Scientist: The target is YcgZ, a probable two-component-system connector protein from Escherichia coli: MHQNSVTLDSAGAITRYFAKANLHTQQETLGEIVTEILKDGRNLSRKSLCAKLLCRLEHATGEEEQKHYNALIGLLFE

The starting minibinder is: SNEEREAAAAEADLSNFSEDVLRRIHTLLGRAERRWRAAGRLARGLERKFRLQMRQIERVLRRKRAARA

How does it sit?

Colleague: All structures and binding outcomes here are computed, not measured. The binder's first helix lies along the target's Asn43 to Ser45 loop, and binder Phe17 nestles against target Arg46, Leu49, Leu76 and Phe77. The second helix crosses target Leu75, Leu30 and Val34, and the third covers target Leu38. Each round mutates the best design so far, the template.

Scientist: Take binder Glu6 to Tyr and Leu28 to Tyr. Glu6 grazes target Asn43, and Leu28 rests on target Gln27 and Leu30. Would predicted binding be worse or better?

Colleague: Neither, so the template stays. Both tyrosines keep the old partners, suggesting that the rings fit but add little.

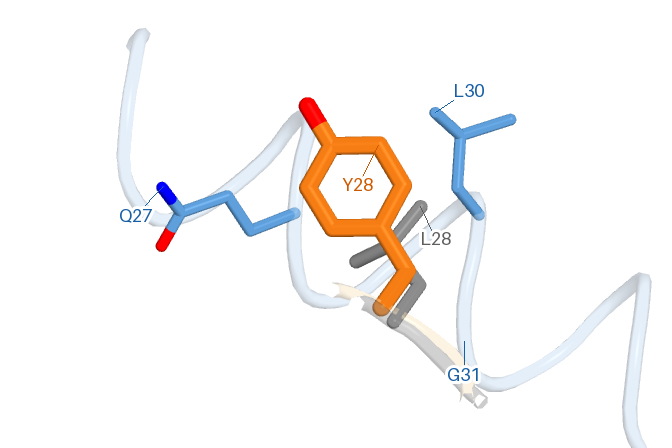
Leu28 to Tyr, with the old side chain gray, the new one orange, and target Gln27, Leu30 and Gly31 blue. The close-ups each come from a single predicted structure, whose polar contacts are dashed; the text goes by what most predictions agree on, which may be fewer bonds.

Scientist: Binder Arg31 hydrogen-bonds to target Gln27, while Gln53 touches target Leu38 and Leu44 and bonds to the latter's backbone. Does Arg31 to His with Gln53 to Val lose or gain affinity?

Colleague: It gains a great deal in the prediction and becomes the template. His31 leans on target Gln27, and Val53 only brushes target Leu44. These contacts don't explain the gain, and neither mutation can be credited alone.

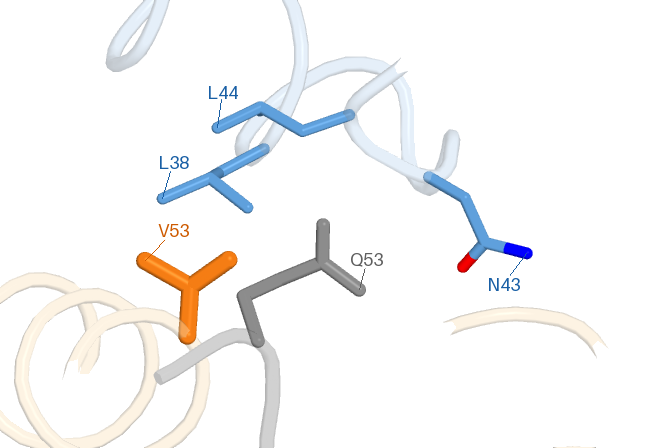
Gln53 to Val beside target Leu38, Asn43 and Leu44.

Scientist: Binder Asp13 lies against target Ser45. Is Asp13 to Thr expected to increase affinity?

Colleague: No, a decrease is expected, so Asp13 stays. Threonine still touches target Ser45, but the lost negative charge may have suited the target's nearby Arg46 and Lys47.

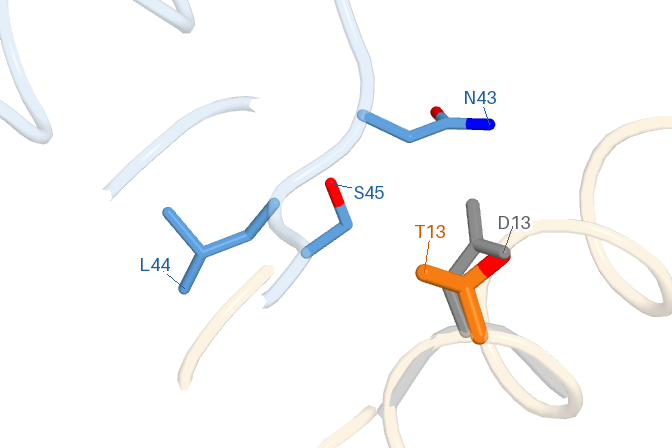
Asp13 to Thr beside target Asn43, Leu44 and Ser45.

Scientist: Binder Arg24 touches target Leu75 and forms a salt bridge with target Glu78. Does Arg24 to Lys damage the interface?

Colleague: No, a slight benefit is predicted, and it joins the template. Lysine keeps the target Leu75 contact without the bridge in this model, and binder Ile25 reaches target Leu30. Perhaps the slimmer side chain lets the helix settle.

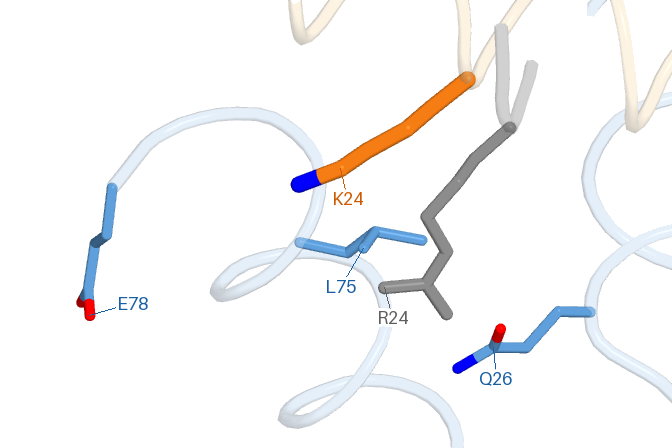
Arg24 to Lys beside target Gln26, Leu75 and Glu78.

Scientist: Next come Asp13 to Glu, Leu28 to Val, Trp36 to Glu and Val53 to Gln. On the target, the aspartate meets Asn43 and Ser45; the leucine Gln26, Gln27 and Leu30; the tryptophan Glu28, Gly31 and Glu32; and the valine Leu38. Worse or better?

Colleague: Better, by prediction, and all four enter the template. The pose shifts. Glu36 forms a salt bridge with target Lys39, Val28 reaches target Val34, Gln53 regains its bond to target Leu44's backbone, and Glu13 touches target Ser45. Charge pairing and a snugger fit may both help, though no mutation is isolated.

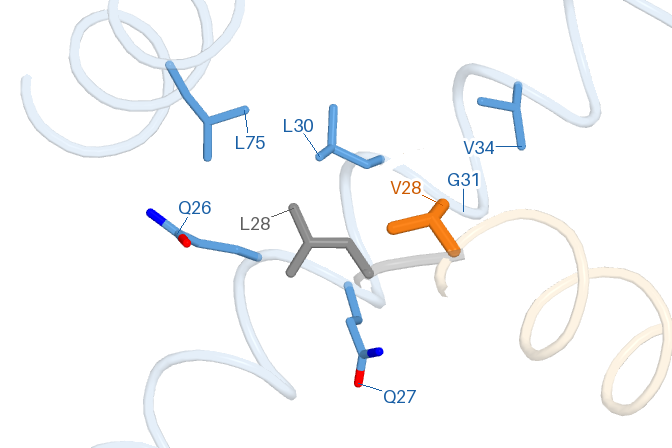
Leu28 to Val among target Gln27, Leu30, Gly31 and Val34.

Scientist: Binder Asn16's backbone bonds to target Arg46, Thr27 grazes target Gln27, and Asp20 and His31 have no lasting partner. Do Asn16 to Glu, Asp20 to Arg, Thr27 to Glu and His31 to Pro lose or gain affinity?

Colleague: Neither is predicted, so none is kept. Arg20 pairs with target Glu78, while the other three behave as before. An exposed salt bridge may earn little in competition with water.

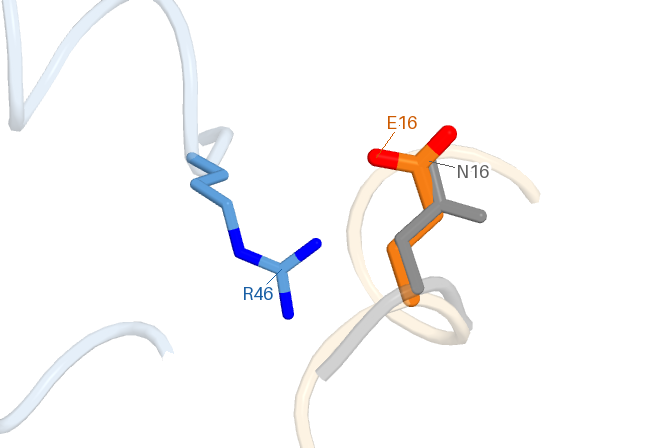
Asn16 to Glu beside target Arg46.

Scientist: Binder Lys49 touches target Leu38 and bonds to its backbone. Is Lys49 to Ile expected to increase affinity?

Colleague: No change is expected, and the template stands. Isoleucine keeps the contact without the hydrogen bond, which therefore seems dispensable.

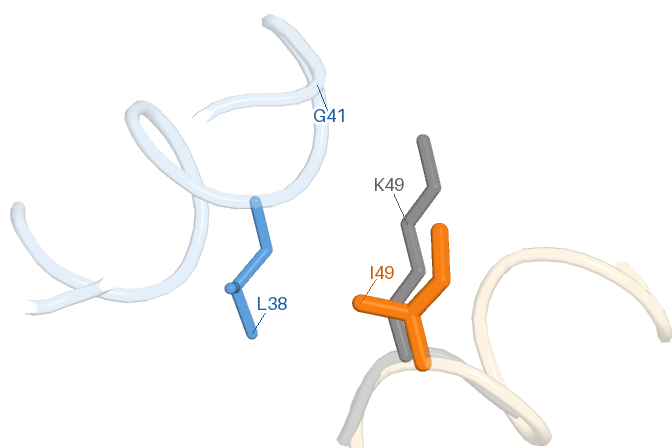
Lys49 to Ile beside target Leu38 and Gly41.

Scientist: Binder Ser18 bonds to target Glu78's backbone, and Ala32 sits against target Gly31. Do Ser18 to Arg and Ala32 to Val damage the interface?

Colleague: Yes, predicted binding suffers badly, and both are dropped. No reliable pose emerges, so there are no contacts to interpret. Either larger side chain might crowd a close approach to the target.

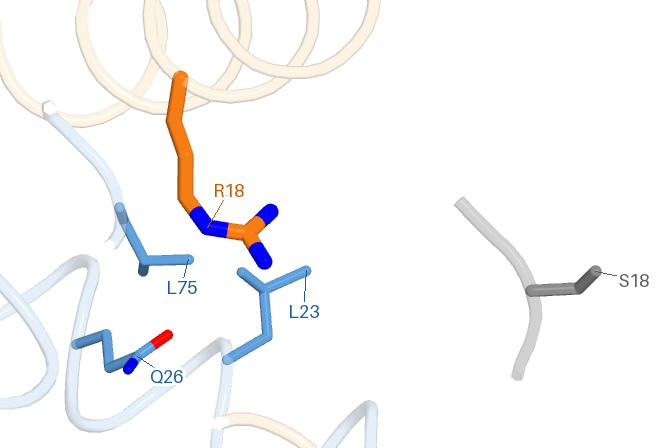
Ser18 to Arg, with the old binder laid onto the new pose, near target Leu23, Gln26 and Leu75.

Scientist: Binder His31 has no regular partner, while Gln53 holds target Leu38 and Leu44. Would His31 to Glu with Gln53 to Asn be worse or better?

Colleague: Neither, as modelled, so the template stays. Glu31 skims target Gln27. Asn53 keeps target Leu44 but loses the backbone bond and the other leucine, probably through shorter reach.

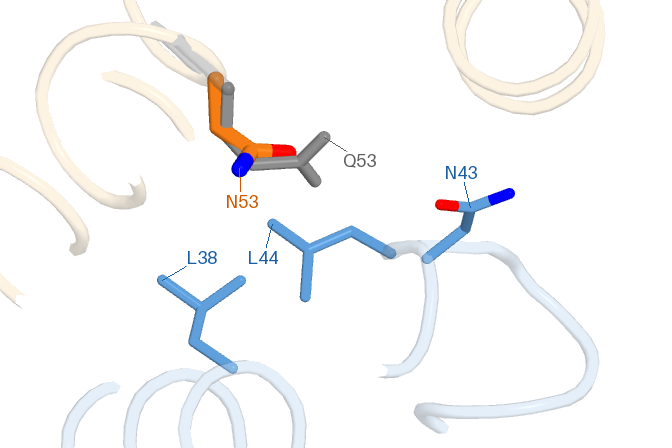
Gln53 to Asn beside target Leu38, Asn43 and Leu44.

Scientist: This round has Asn16 to Asp, Val21 to Gln, Glu36 to Leu and Gln53 to Tyr. Their present target partners are, respectively, Arg46; Glu78; Thr35 and Lys39; and Leu38 and Leu44. Is affinity lost or gained?

Colleague: A loss is predicted, so they are set aside. Asp16 keeps its backbone bond, Gln21 bonds to target Arg46 and Leu76, and Tyr53 adds target Asn43. However, Leu36 cannot pair with target Lys39, and binder Ser18 loses its bond. Those losses may outweigh the additions.

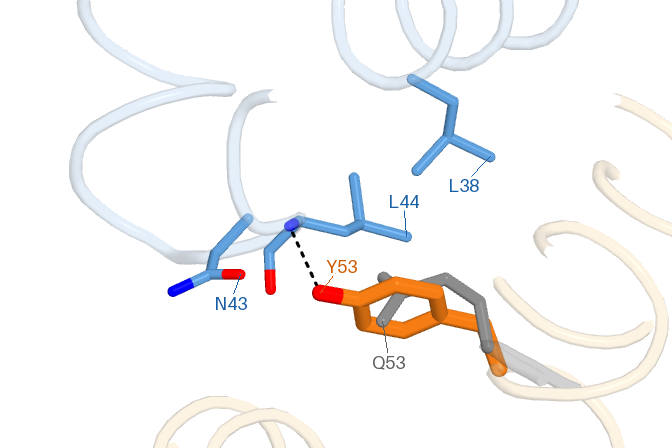
Gln53 to Tyr beside target Leu38, Asn43 and Leu44.

Scientist: Binder Phe17 touches target Ser45, Arg46 and Leu76. Asn16 meets target Arg46, Thr27 grazes target Gln27, and Gln53 holds its two leucines. Should Asn16 to Gln, Phe17 to Leu, Thr27 to Ser and Gln53 to Ile increase affinity?

Colleague: No, a decrease is expected, and none is kept. Gln16 and Ser27 preserve the old contacts, but Leu17 retains only target Arg46, and Ile53 cannot make the backbone bond. Several small losses may add up.

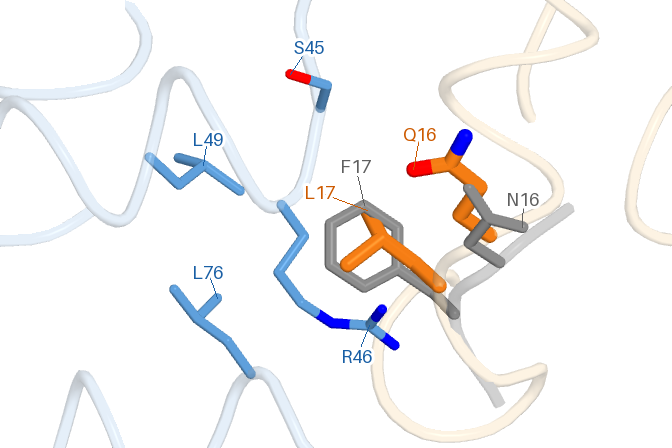
Phe17 to Leu and Asn16 to Gln near target Ser45, Arg46, Leu49 and Leu76.

Scientist: Does Lys49 to Asp damage the interface, given that lysine's contact and hydrogen bond with target Leu38?

Colleague: No, predicted binding holds, and the template is unchanged. Aspartate touches that leucine without the bond, so charge seems unimportant here.

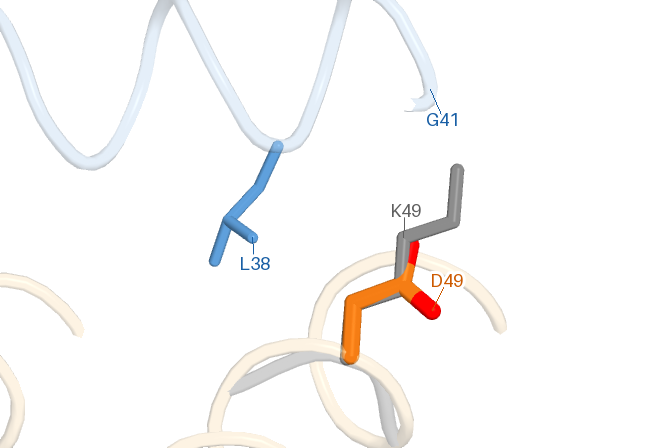
Lys49 to Asp beside target Leu38 and Gly41.

Scientist: Would Phe17 to Leu alone, removing the ring from target Ser45, Arg46 and Leu76, be worse or better?

Colleague: Neither, by prediction, so Phe17 stays. Leucine touches only target Arg46, yet apparently suffices. The earlier loss with Leu17 probably involves the accompanying mutations.

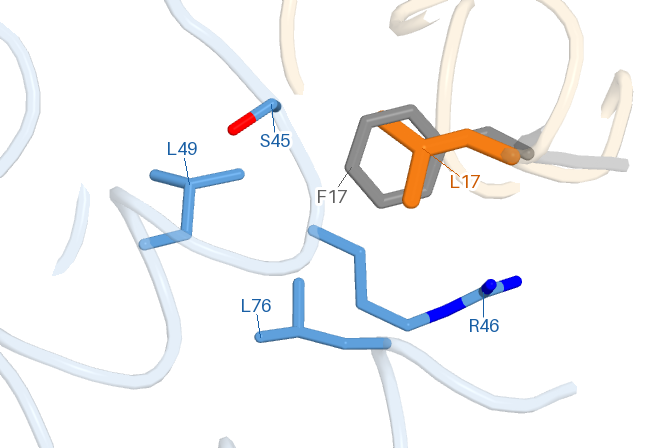
Phe17 to Leu near target Ser45, Arg46, Leu49 and Leu76.

Scientist: Now take Ser15 to Ala, Asn16 to Glu, Ser18 to Pro and Gln53 to Asn. Ser15 has no stable contact, while the others hydrogen-bond to target Arg46, Glu78 and Leu44, respectively. Loss or gain?

Colleague: A slight predicted loss, so the template stands. Glu16 and Asn53 still touch their partners, while Ala15 and Pro18 stay clear. Those hydrogen bonds vanish along with binder Glu36's salt bridge, which may account for the dip.

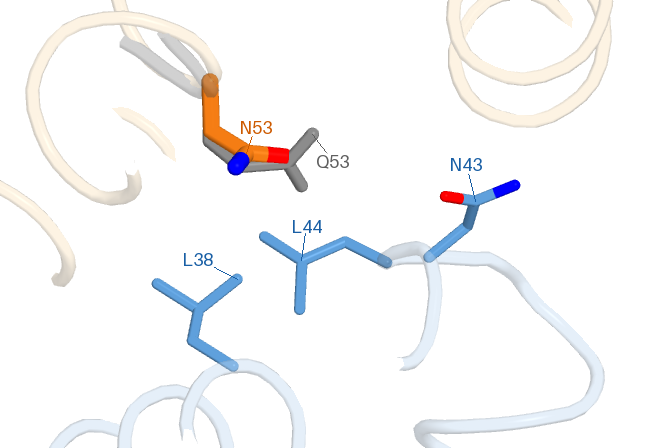
Gln53 to Asn near target Leu38, Asn43 and Leu44.

Scientist: Consider Phe17 to Leu, Val21 to Thr, Thr27 to Gly and Gln53 to Asn. The old residues' target partners are, in order, Ser45, Arg46 and Leu76; Glu78; faintly Gln27; and Leu38 and Leu44. Is an increase expected?

Colleague: No change is expected, and none carries forward. Leu17 keeps target Leu76, Asn53 keeps target Leu44, and Gly27 loses touch. Thr21 bonds to target Glu78 and the backbone of target Leu75, perhaps offsetting the losses.

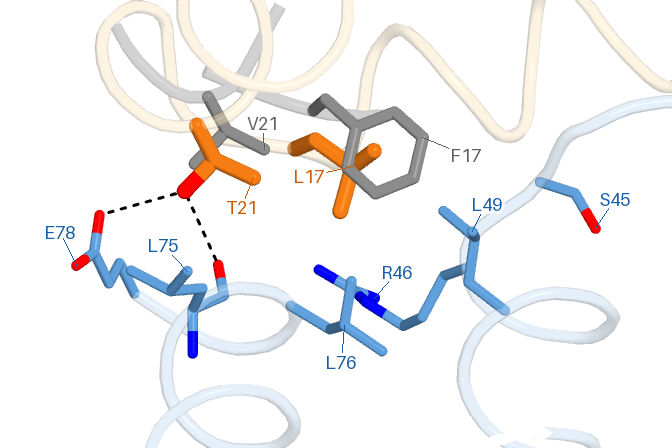
Phe17 to Leu and Val21 to Thr near target Arg46, Leu75, Leu76 and Glu78.

Scientist: Binder Asn16 bonds to target Arg46, and Lys49 to target Leu38. Do Asn16 to Pro and Lys49 to Ala damage the interface?

Colleague: No, modelled binding holds, and the template stays. Ala49 still touches its leucine. Pro16 keeps the bond, presumably because it uses the backbone carbonyl, which proline also has.

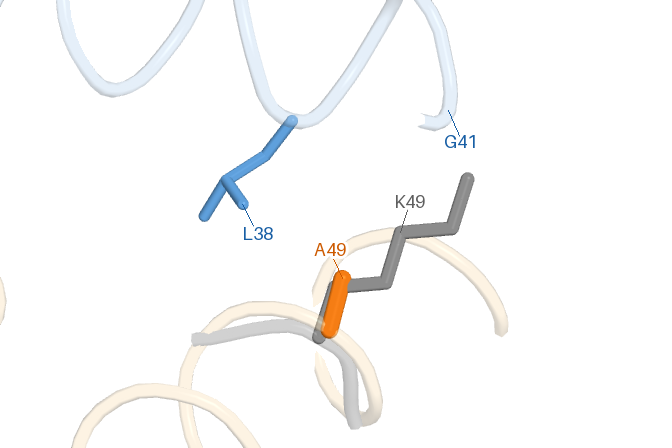
Lys49 to Ala beside target Leu38 and Gly41.

Scientist: Binder Glu13 touches target Ser45, and Val28 fits against target Gln27, Leu30 and Val34. Would Glu13 to Ser with Val28 to Met be worse or better?

Colleague: Worse, in the prediction, so both are dropped. Ser13 hardly reaches its partner, while Met28 covers target Leu30, Gly31 and Val34. Losing the acid may hurt, as with Thr13, though methionine's bulk could contribute.

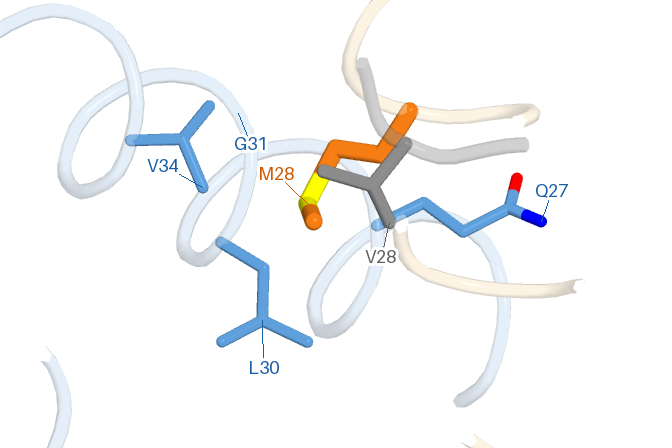
Val28 to Met among target Gln27, Leu30, Gly31 and Val34.

Scientist: Binder Val21 touches target Glu78, Gln53 holds target Leu38 and Leu44, and Ala67 and Ala69 lack steady partners. Do Val21 to Gln, Gln53 to Phe, Ala67 to Arg and Ala69 to Arg lose or gain affinity?

Colleague: They lose a great deal of predicted affinity and are discarded. Gln21 bonds to target Leu75's backbone, Phe53 adds target Asn43 but loses its hydrogen bond, and the arginines find no partner. Binder Ser18, Val28 and Leu29 also lose contacts, suggesting that added bulk unseats the second helix.

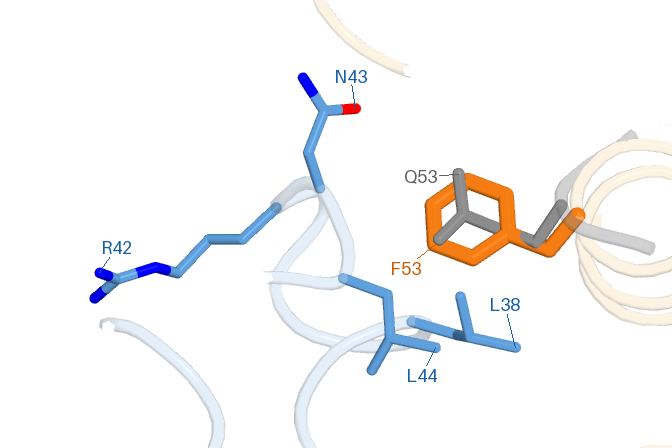
Gln53 to Phe beside target Leu38, Arg42, Asn43 and Leu44.

Scientist: Binder Arg51 makes no lasting target contact. Is Arg51 to Glu expected to increase affinity?

Colleague: No change is expected, so Arg51 stays. Glutamate is equally uninvolved, which probably explains the tolerance.

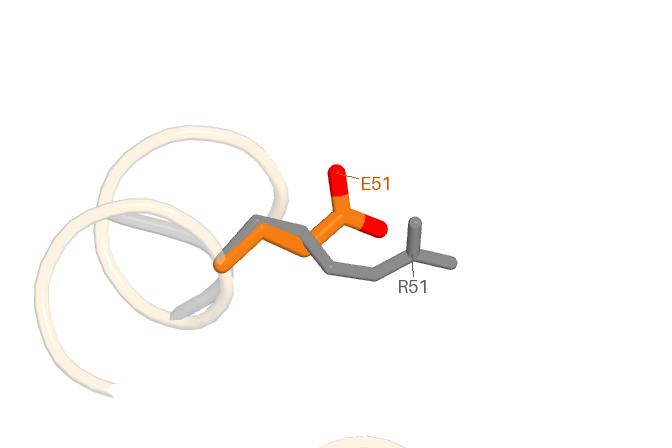
Arg51 to Glu, with no target residue close enough to draw.

Scientist: Which design comes out best?

Colleague: The template from the fifth round, predicted to bind far better than the start. It carries Asp13 to Glu, Arg24 to Lys, Leu28 to Val, Arg31 to His and Trp36 to Glu: SNEEREAAAAEAELSNFSEDVLRKIHTVLGHAERRERAAGRLARGLERKFRLQMRQIERVLRRKRAARA

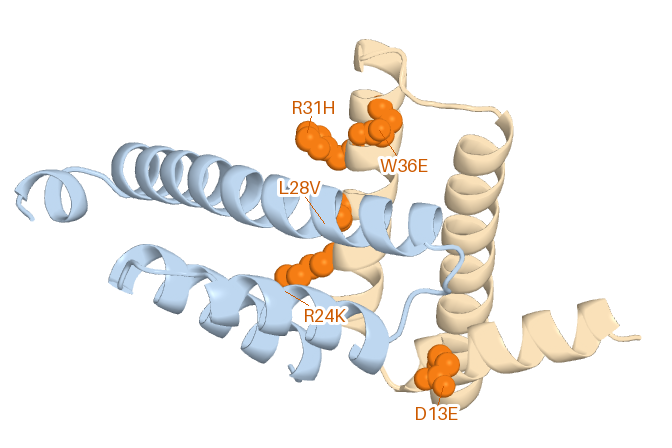
The final complex, with the target pale blue, the binder pale orange and side chains that differ from the start as orange spheres.

Scientist: So what does this target want from a binder?

Colleague: The predictions favor a nonpolar center. Compact binder Val28 and Ala32, with Leu29, cover target Leu30, Gly31 and Val34, while binder Leu46 and Phe50 cover target Leu38. Around that center they favor an acid at binder position 13, Glu36 facing target Lys39, and Lys24 and Ser18 near target Glu78. Binder Gln53 suits target Leu44, though its backbone bond is not essential. Most of these preferences are inferred from grouped mutations or contacts alone.

Binder position 17 accepts Phe or Leu, and positions 16, 49 and 51 look permissive. The predictions disfavor removing the acid at 13, enlarging Ser18 and Ala32 together, and variants combining Gln21 with an aromatic residue at 53, even where those add contacts.